# Design review: a minibinder against a gammaproteobacterial adhesin

The target was an adhesin from Gammaproteobacteria.

Target sequence, possibly a single domain of the protein: MPPDYRGQVSYKDGVEVPHGTKGSVRPDFCNGTTCSIEVKNYDIGKYADNLINNISKQAIERQKHLPNGMQQQVRIDVRGQHLSALQEFKIIRGIVQKSNGIIKREHIRFITK

Starting binder sequence: NKEELRKRLMRLFAEAMKDGDPDIVEFFRAFYILYKEEEEKMDEDEIEFIIEFVEKFARRYRR

This is the structural model for those sequences.
């Protein structure tokens, strides 16, 4: 992660709140402009649609609680799996579409190593 | 503009077919089918995105 990211910060209604606050969200890492979400344990050959839907639904819900203008980055761990160019394209396109643009194309990263 | 991007993408598909490499042909065929199914719904950004992916793959094969 870039050095300005803080881990495990909780947010509710656009402000930082104590960990465990009811109804809060806790992205994996955040800085002043962007929160990064780690996504693991999907078989992308079998469950790409579930991955797309879950990332998108959670991003929409999470955005309600993040500070105004906070962007969301998603890091999808596919180490040990084959990621074809077509599959990569379809997953990125699906997430951007189903999150209603909350997650932007340039903020989707695949971790292959 | 959208029409220029469409022309550029179609040129990429045509160029791939000249090579005759089965792996390149199958890759471009898959993207061609996706594009033709979705072209009415694609905006400029999505067409530019598919061009970027296709060009990236073509560069790896055309060293």
């Amino acid at each position: 992660m870039p050095p300005d990211y803080r881990g495990q910060v909780s947010y509710k209604d656009g402000v930082e709140v104590p960990h465990g606050t009811k109804g809060s969200v806790r992205p994996d890492f955040c800085n002043g402009t962007t929160c990064s979400i780690e996504v693991k344990n999907y078989d992308i050959g079998k469950y790409a649609d579930n991955l797309i839907n879950n990332i998108s639904k959670q991003a929409i819900e999470r955005q309600k609680h993040l500070p105004n203008g906070m962007q969301q980055q998603v890091r999808i761990d596919v180490r040990g799996q084959h990621l074809s160019a077509l599959q990569e394209f379809k997953i990125i396109r699906g997430i951007v579409q189903k999150s209603n643009g909350i997650i932007k194309r340039e903020h989707i990263r695949f971790i292959t190593k | 503009n959208k029409e220029e991007l469409r022309k550029r993408l179609m040129r990429l598909f045509a160029e791939a077919m000249k090579d005759g490499d089965p792996d390149i042909v199958e890759f471009f065929r898959a993207f061609y089918i996706l594009y033709k199914e979705e072209e009415e719904k694609m905006d400029e950004d999505e067409i530019e995105f598919i061009i970027e992916f296709v060009e990236k793959f073509a560069r790896r094969y055309r060293r």

All structures and binding effects here were predicted, not measured, and may be mistaken.

## The binder's loop and helix 3, opposite target R93 and R105

Round 1 tested M42Y in a binder loop, where the methionine only grazed target R93. The variant's predicted affinity was lower than that of the starting design, which remained the current lead. No reliable bound arrangement emerged for it, and so marginal an original contact did not explain the loss.

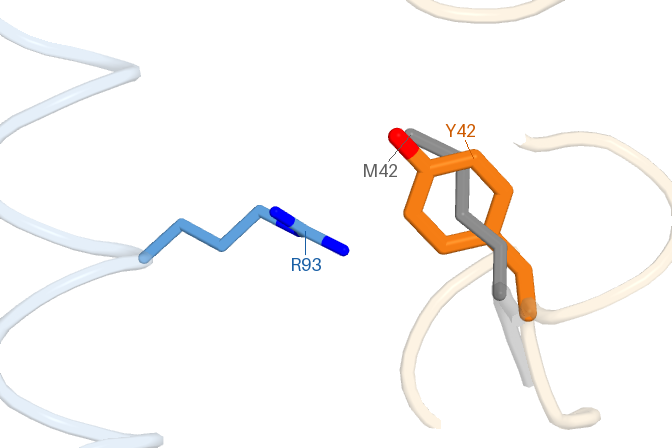
Binder mutation M42Y beside target R93, with the old side chain in gray, the new one in orange and the target in blue. Each close-up shows one of several predicted models, with close polar atoms joined by dashes; a bond that most other predictions lack is treated as absent in the text.

Round 2 made E46L in binder helix 3, replacing a glutamate that formed a salt bridge with target R93 and a hydrogen bond with Q97. The mutation was predicted to be affinity-lowering. The complex could not be modelled with confidence, but leucine can make neither polar interaction, which probably accounted for the decline.

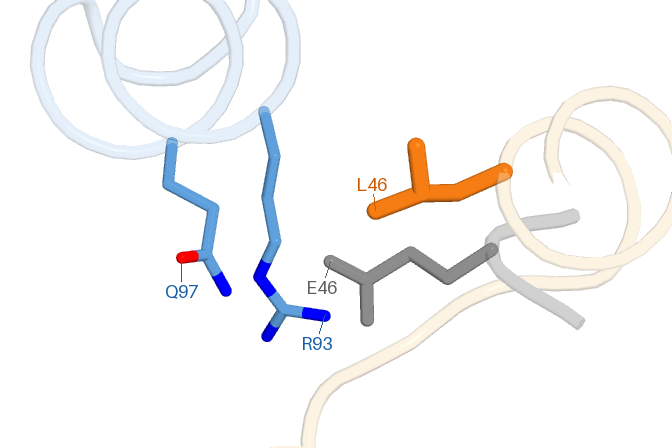
Binder mutation E46L with target R93 and Q97.

Round 3 tried F49R, at a helix 3 phenylalanine that rested against target F89, I92 and R105. When it was introduced into the current lead, predicted binding weakened. The variant's position on the target was uncertain. Arginine plausibly suited neither the hydrophobic surface of target F89 and I92 nor the positive charge of R105.

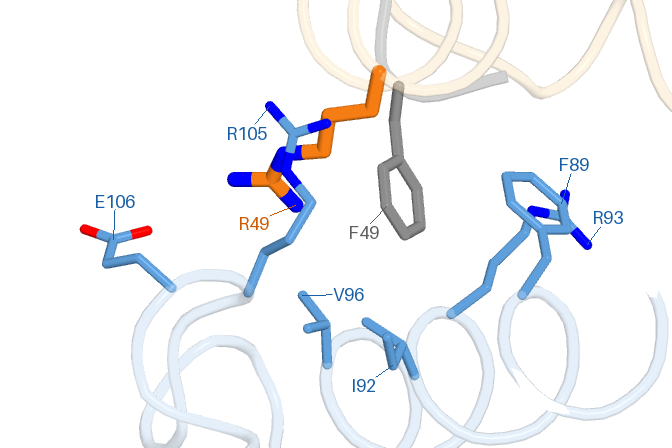
The F49R variant laid onto the earlier design's pose, with target F89, I92, R93, V96, R105 and E106.

Round 4 used E52D to shorten a helix 3 glutamate that paired with target R105. The binder was expected to bind about as before, and the mutation was not kept. The aspartate made no lasting contact with the target, suggesting that this salt bridge was dispensable, perhaps because binder D45 also engaged that arginine.

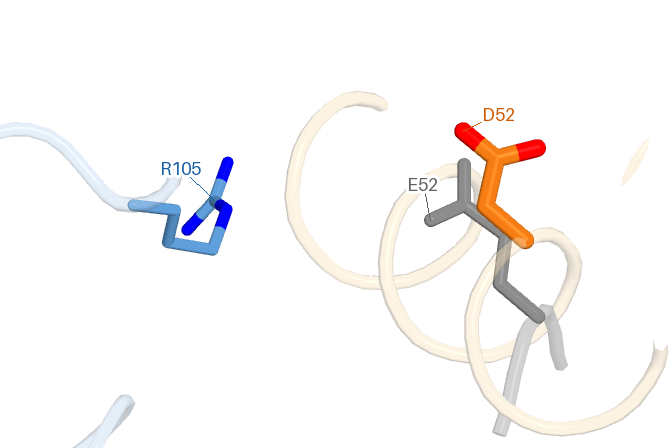
Binder mutation E52D with target R105.

## The surface around target F89

Round 5 brought L34Y to binder helix 2, where the leucine touched target F89. The variant's computed affinity was far higher than that of the starting design, and it became the current lead. The tyrosine lay against target L86, F89 and K90 and hydrogen-bonded to R93, while binder M42 also settled against R93. The likely advantage was that a broad ring covered more of the target helix while placing a hydroxyl within reach of the arginine.

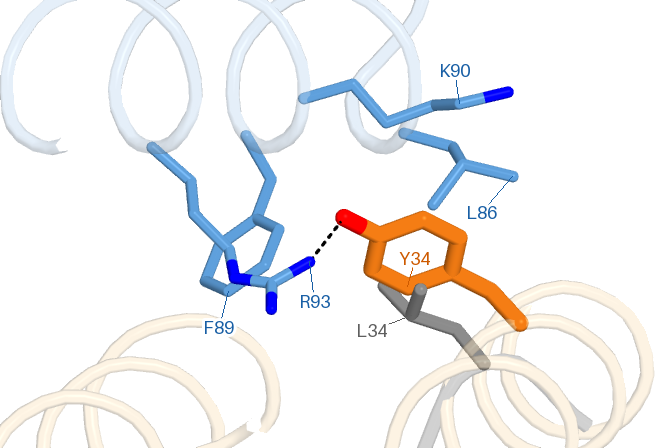
Binder mutation L34Y with target L86, F89, K90 and R93.

Round 6 tested F49Q, again replacing the ring that met target F89, I92 and R105. The prediction classed the mutation as strongly affinity-lowering. It yielded no dependable bound structure. Because glutamine is neutral, charge repulsion could not explain both this result and that of F49R; loss of a large nonpolar surface was the more likely common cause.

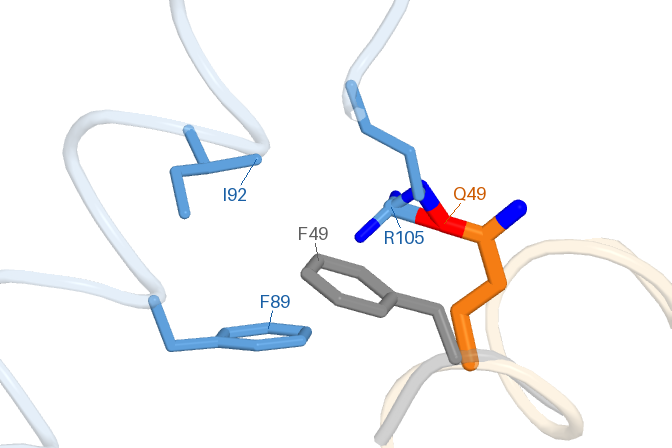
Binder mutation F49Q with target F89, I92 and R105.

Round 7 combined F31Y+E46N. Binder F31, on helix 2, contacted target A85, L86 and F89, while E46 lay against target R93 and Q97, making its salt bridge and hydrogen bond. With both mutations in the current lead, modelled binding was greatly weakened. The new contacts could not be established. A hydroxyl may have been unwelcome on the nonpolar patch, and asparagine lacked glutamate's charge and reach, but the effects could not be separated.

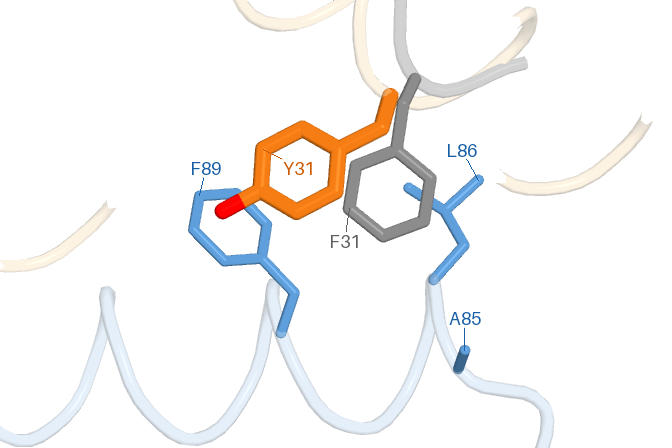
Binder mutation F31Y with target A85, L86 and F89.

## The patch at target A85, L86 and E88

Round 8 introduced F57K farther along binder helix 3, where the phenylalanine leaned on target A85. The binder was now predicted to bind more readily, and K57 joined Y34 in the current lead. The lysine kept the contact with target A85 and added a salt bridge to E88. Its hydrocarbon stem apparently stood in for the ring, while its charged tip reached a partner that phenylalanine could not use.

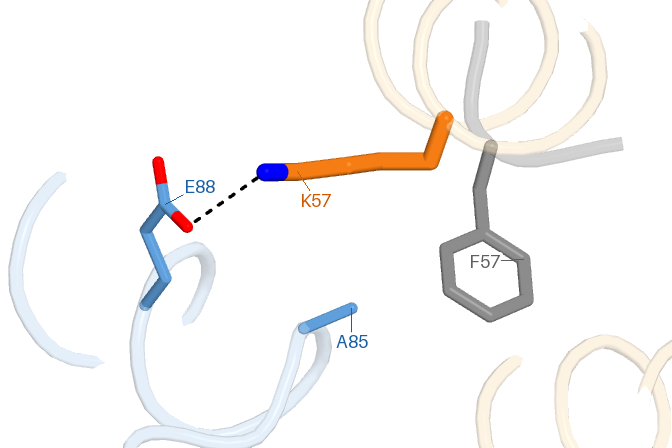
Binder mutation F57K with target A85 and E88.

Round 9 made F53N one helical turn back, at a ring that covered target A85, E88 and F89. Compared with the current lead, the variant had far lower predicted affinity. No trustworthy placement was found for it. A small polar amide probably could not fill the space against target F89 or shield that surface from water.

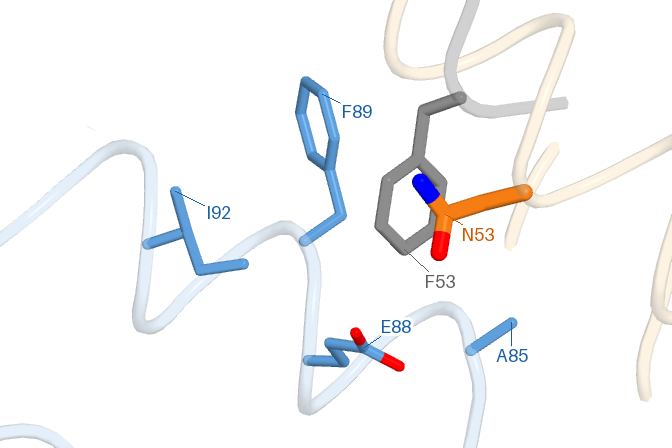
Binder mutation F53N with target A85, E88, F89 and I92.

Round 10 tested F31L alone, changing the helix 2 residue that spanned target A85, L86 and F89. The mutation was computed to be sharply affinity-lowering. Leucine retained only the contact with target F89, and binder K57 also came away from A85. Hydrophobicity alone thus seemed insufficient here, with the length and flat shape of phenylalanine probably needed to cover the patch.

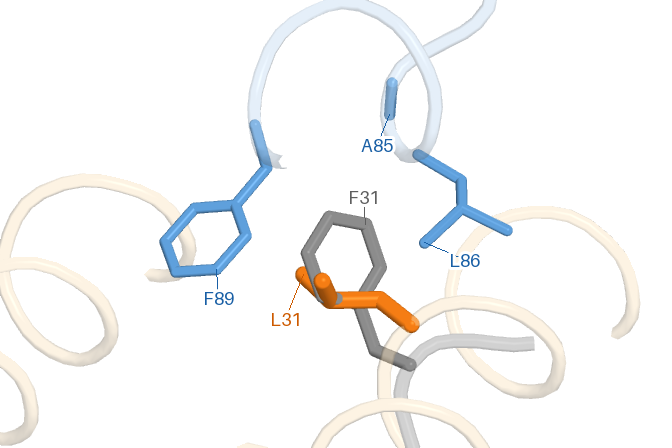
Binder mutation F31L with target A85, L86 and F89.

## The hydrophobic center and its flanking arginines

Round 11 paired F49L+I50V on binder helix 3. F49 contacted target F89, I92 and R105, and I50 touched F89. When the pair entered the current lead, predicted binding fell steeply.

Both new side chains kept those partners, and L49 also reached target R93. Elsewhere, binder F31 lost target A85, binder E46 stopped lying against R93, and the salt bridge to target R105 passed from binder D45 to E52. Shrinking neighboring side chains may have shifted how the helices sat, although neither mutation could be blamed individually.

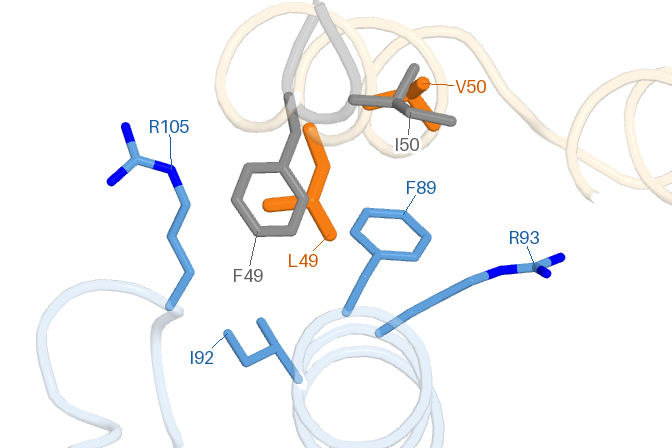
Binder mutations F49L+I50V with target F89, I92, R93 and R105.

Round 12 made E38K+K41M on binder helix 2, where E38 formed a salt bridge with target R93 and K41 only brushed it. The binder was now expected to bind far less readily.

Neither new residue held a stable contact, and target R93 also lost its hydrogen bond with binder Y34 and its packing with M42. Binder F49 gained contact with R93, and E52 replaced D45 as the partner of target R105. Reversing a charge beside an arginine was a plausible cause, though K41M may have contributed.

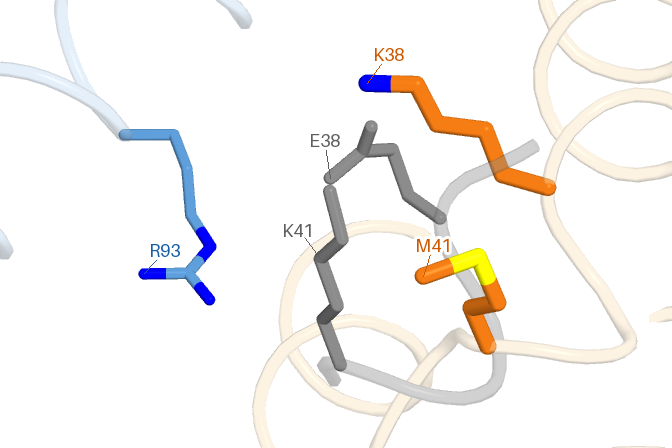
Binder mutations E38K+K41M with target R93.

Round 13 tried F49Y, adding a hydroxyl to the ring that sat against target F89, I92 and R105. The variant's modelled affinity was about the same as that of the current lead, which kept F49. Tyrosine touched the same target residues. Set beside the arginine and glutamine results, this suggested that the site tolerated a polar tip as long as the ring remained.

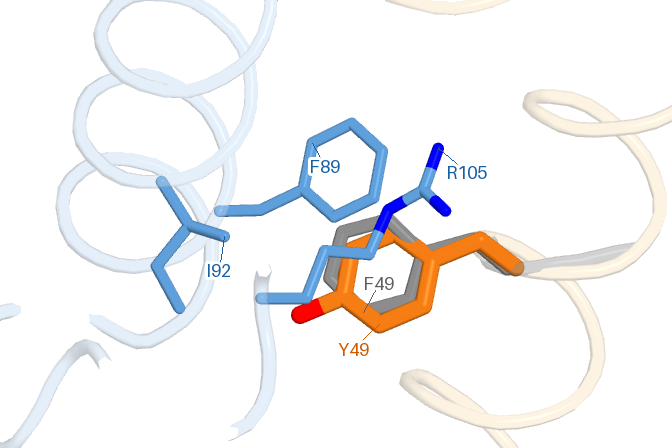
Binder mutation F49Y with target F89, I92 and R105.

Round 14 combined F31D+F49V, replacing the binder ring over target A85, L86 and F89 and the one over F89, I92 and R105. The pair was predicted to be severely affinity-lowering. No convincing complex was obtained. A charge on the nonpolar patch and a much smaller side chain at position 49 could each have disrupted the packing around target F89.

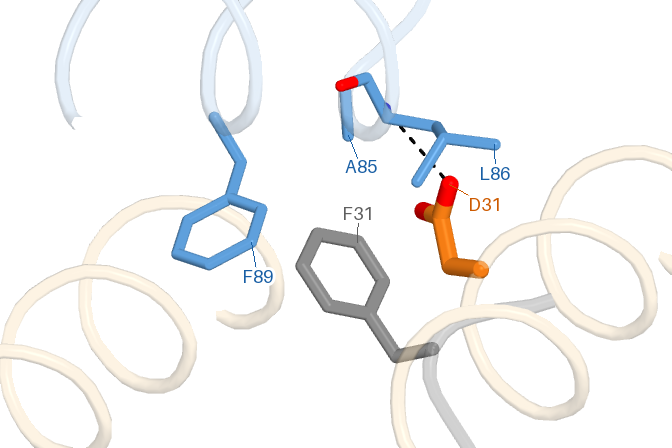
Binder mutation F31D with target A85, L86 and F89.

Round 15 tested E38D, keeping the charge but shortening the binder side chain that bridged to target R93. Introducing it into the current lead greatly weakened computed binding. The aspartate found no steady partner. Binder M42 lost target R93, binder K57 lost A85, and E52 again took over from D45 at target R105. Position 38 appeared to need reach as well as negative charge, whereas the same shortening had been tolerated at position 52.

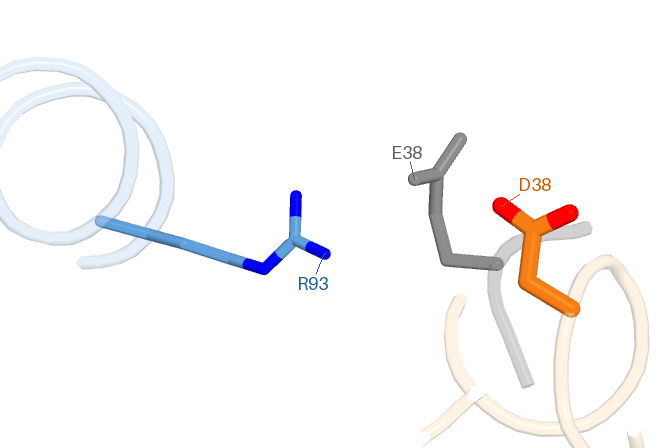
Binder mutation E38D with target R93.

Round 16 combined A30V+I50L. Binder A30, on helix 2, scarcely reached target L86, while I50 lay against F89. The binder was predicted to bind more readily, and both mutations were carried into the current lead alongside Y34 and K57.

V30 now rested on target L86 and L50 kept the contact with F89, although binder M42 drew away from R93. Valine may have filled a small gap, or leucine may have fitted the target ring better; neither was tested alone.

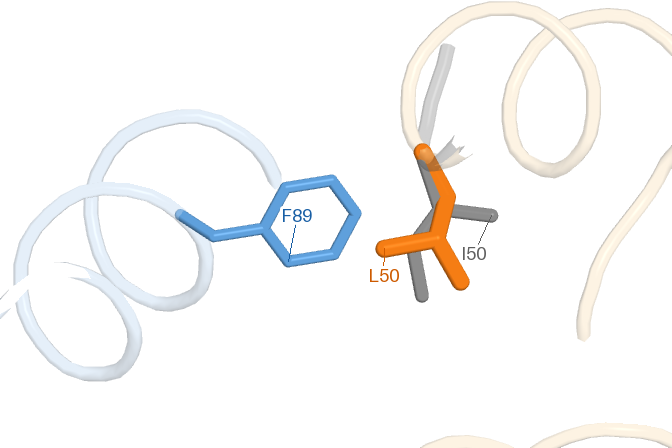
Binder mutation I50L with target F89.

## The binder's helix 3 acids and helix 2 aromatics

Round 17 made D45G, removing the helix 3 side chain that formed a salt bridge with target R105. Predicted affinity was far below that of the current lead. Glycine hardly touched the arginine. Binder F31 also lost target A85, L86 and F89, while binder F27 moved onto L86 and F89. Losing a charged anchor, perhaps together with glycine's tendency to loosen helices, seemed to have reseated the binder.

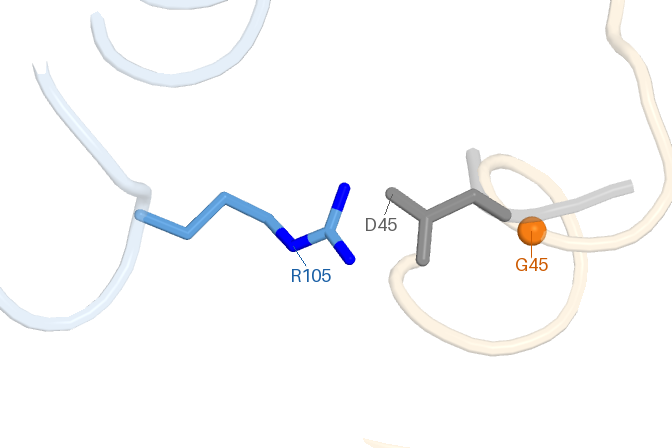
Binder mutation D45G with target R105.

Round 18 tested F31Y+Y34V. Binder F31 covered target A85, L86 and F89, and Y34 met L86, F89 and K90 while hydrogen-bonding to R93. The combination was modelled as strongly affinity-lowering.

Neither replacement stayed in contact with the target. Binder D23 instead touched target S84 and A85, hydrogen-bonding to the A85 backbone, and binder E46 lost its packing against R93. The middle of helix 2 had apparently disengaged. As in round 7, the share due to F31Y was unresolved.

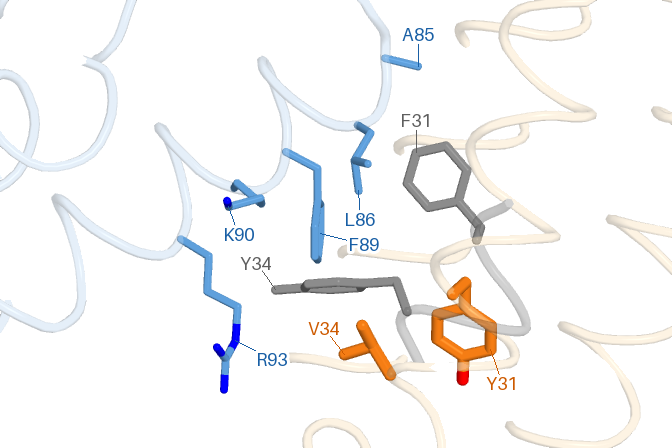
Binder mutations F31Y+Y34V with target A85, L86, F89, K90 and R93.

Round 19 paired F31I+E46Q, changing the binder ring on target A85, L86 and F89 and the glutamate that lay against R93 and paired with its charge. When these were introduced, predicted binding weakened, and the current lead was retained. I31 touched only target L86, while Q46 stayed against R93 without a salt bridge. Reduced coverage and lost charge were both plausible causes. The contacts did not explain why the decline was milder than that seen with F31L in an earlier lead.

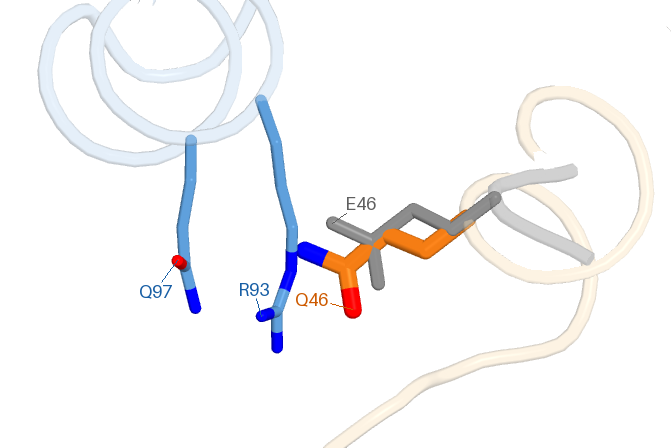
Binder mutation E46Q with target R93 and Q97.

## The interface as a whole

The best design was the lead from round 16, carrying A30V+L34Y+I50L+F57K. It was predicted to bind far better than the starting design, and its interface was modelled with confidence.

Final binder sequence: NKEELRKRLMRLFAEAMKDGDPDIVEFFRVFYIYYKEEEEKMDEDEIEFLIEFVEKKARRYRR

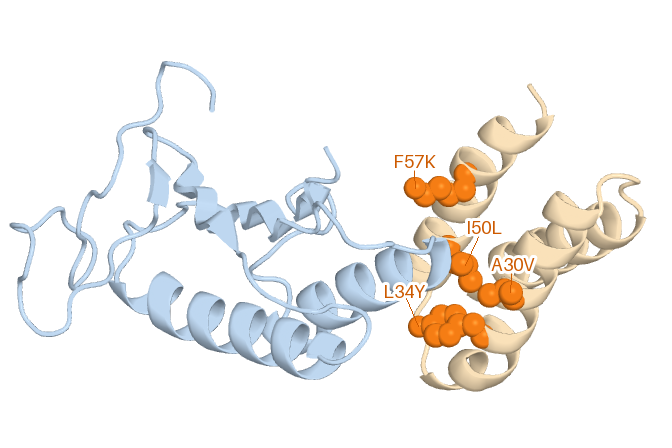
The whole final complex, with the target in pale blue, the binder in pale orange and the side chains that differ from the start as orange spheres.

The predictions favored a binder that surrounded target F89 with aromatic rings: phenylalanine at binder positions 31 and 53, phenylalanine or tyrosine at 49, and tyrosine at 34, where it could also hydrogen-bond to target R93. Valine at 30 and leucine at 50 were favored as a pair, against target L86 and F89 respectively.

Around that center, the predictions favored complementary charges with enough reach: binder E38 and E46 for target R93, with E46 also hydrogen-bonding to Q97, binder D45 for target R105, and binder K57 for target E88. The salt bridge from binder position 52 appeared optional.

They argued against smaller or nonaromatic side chains at binder positions 31, 49 and 53, a shorter acid at 38, glycine at 45, loss of the acid at 46, and tyrosine at loop position 42. Even conservative changes such as F31L and E38D carried large predicted costs, so the modelled interface appeared to depend on side-chain length and shape as well as on hydrophobicity and charge.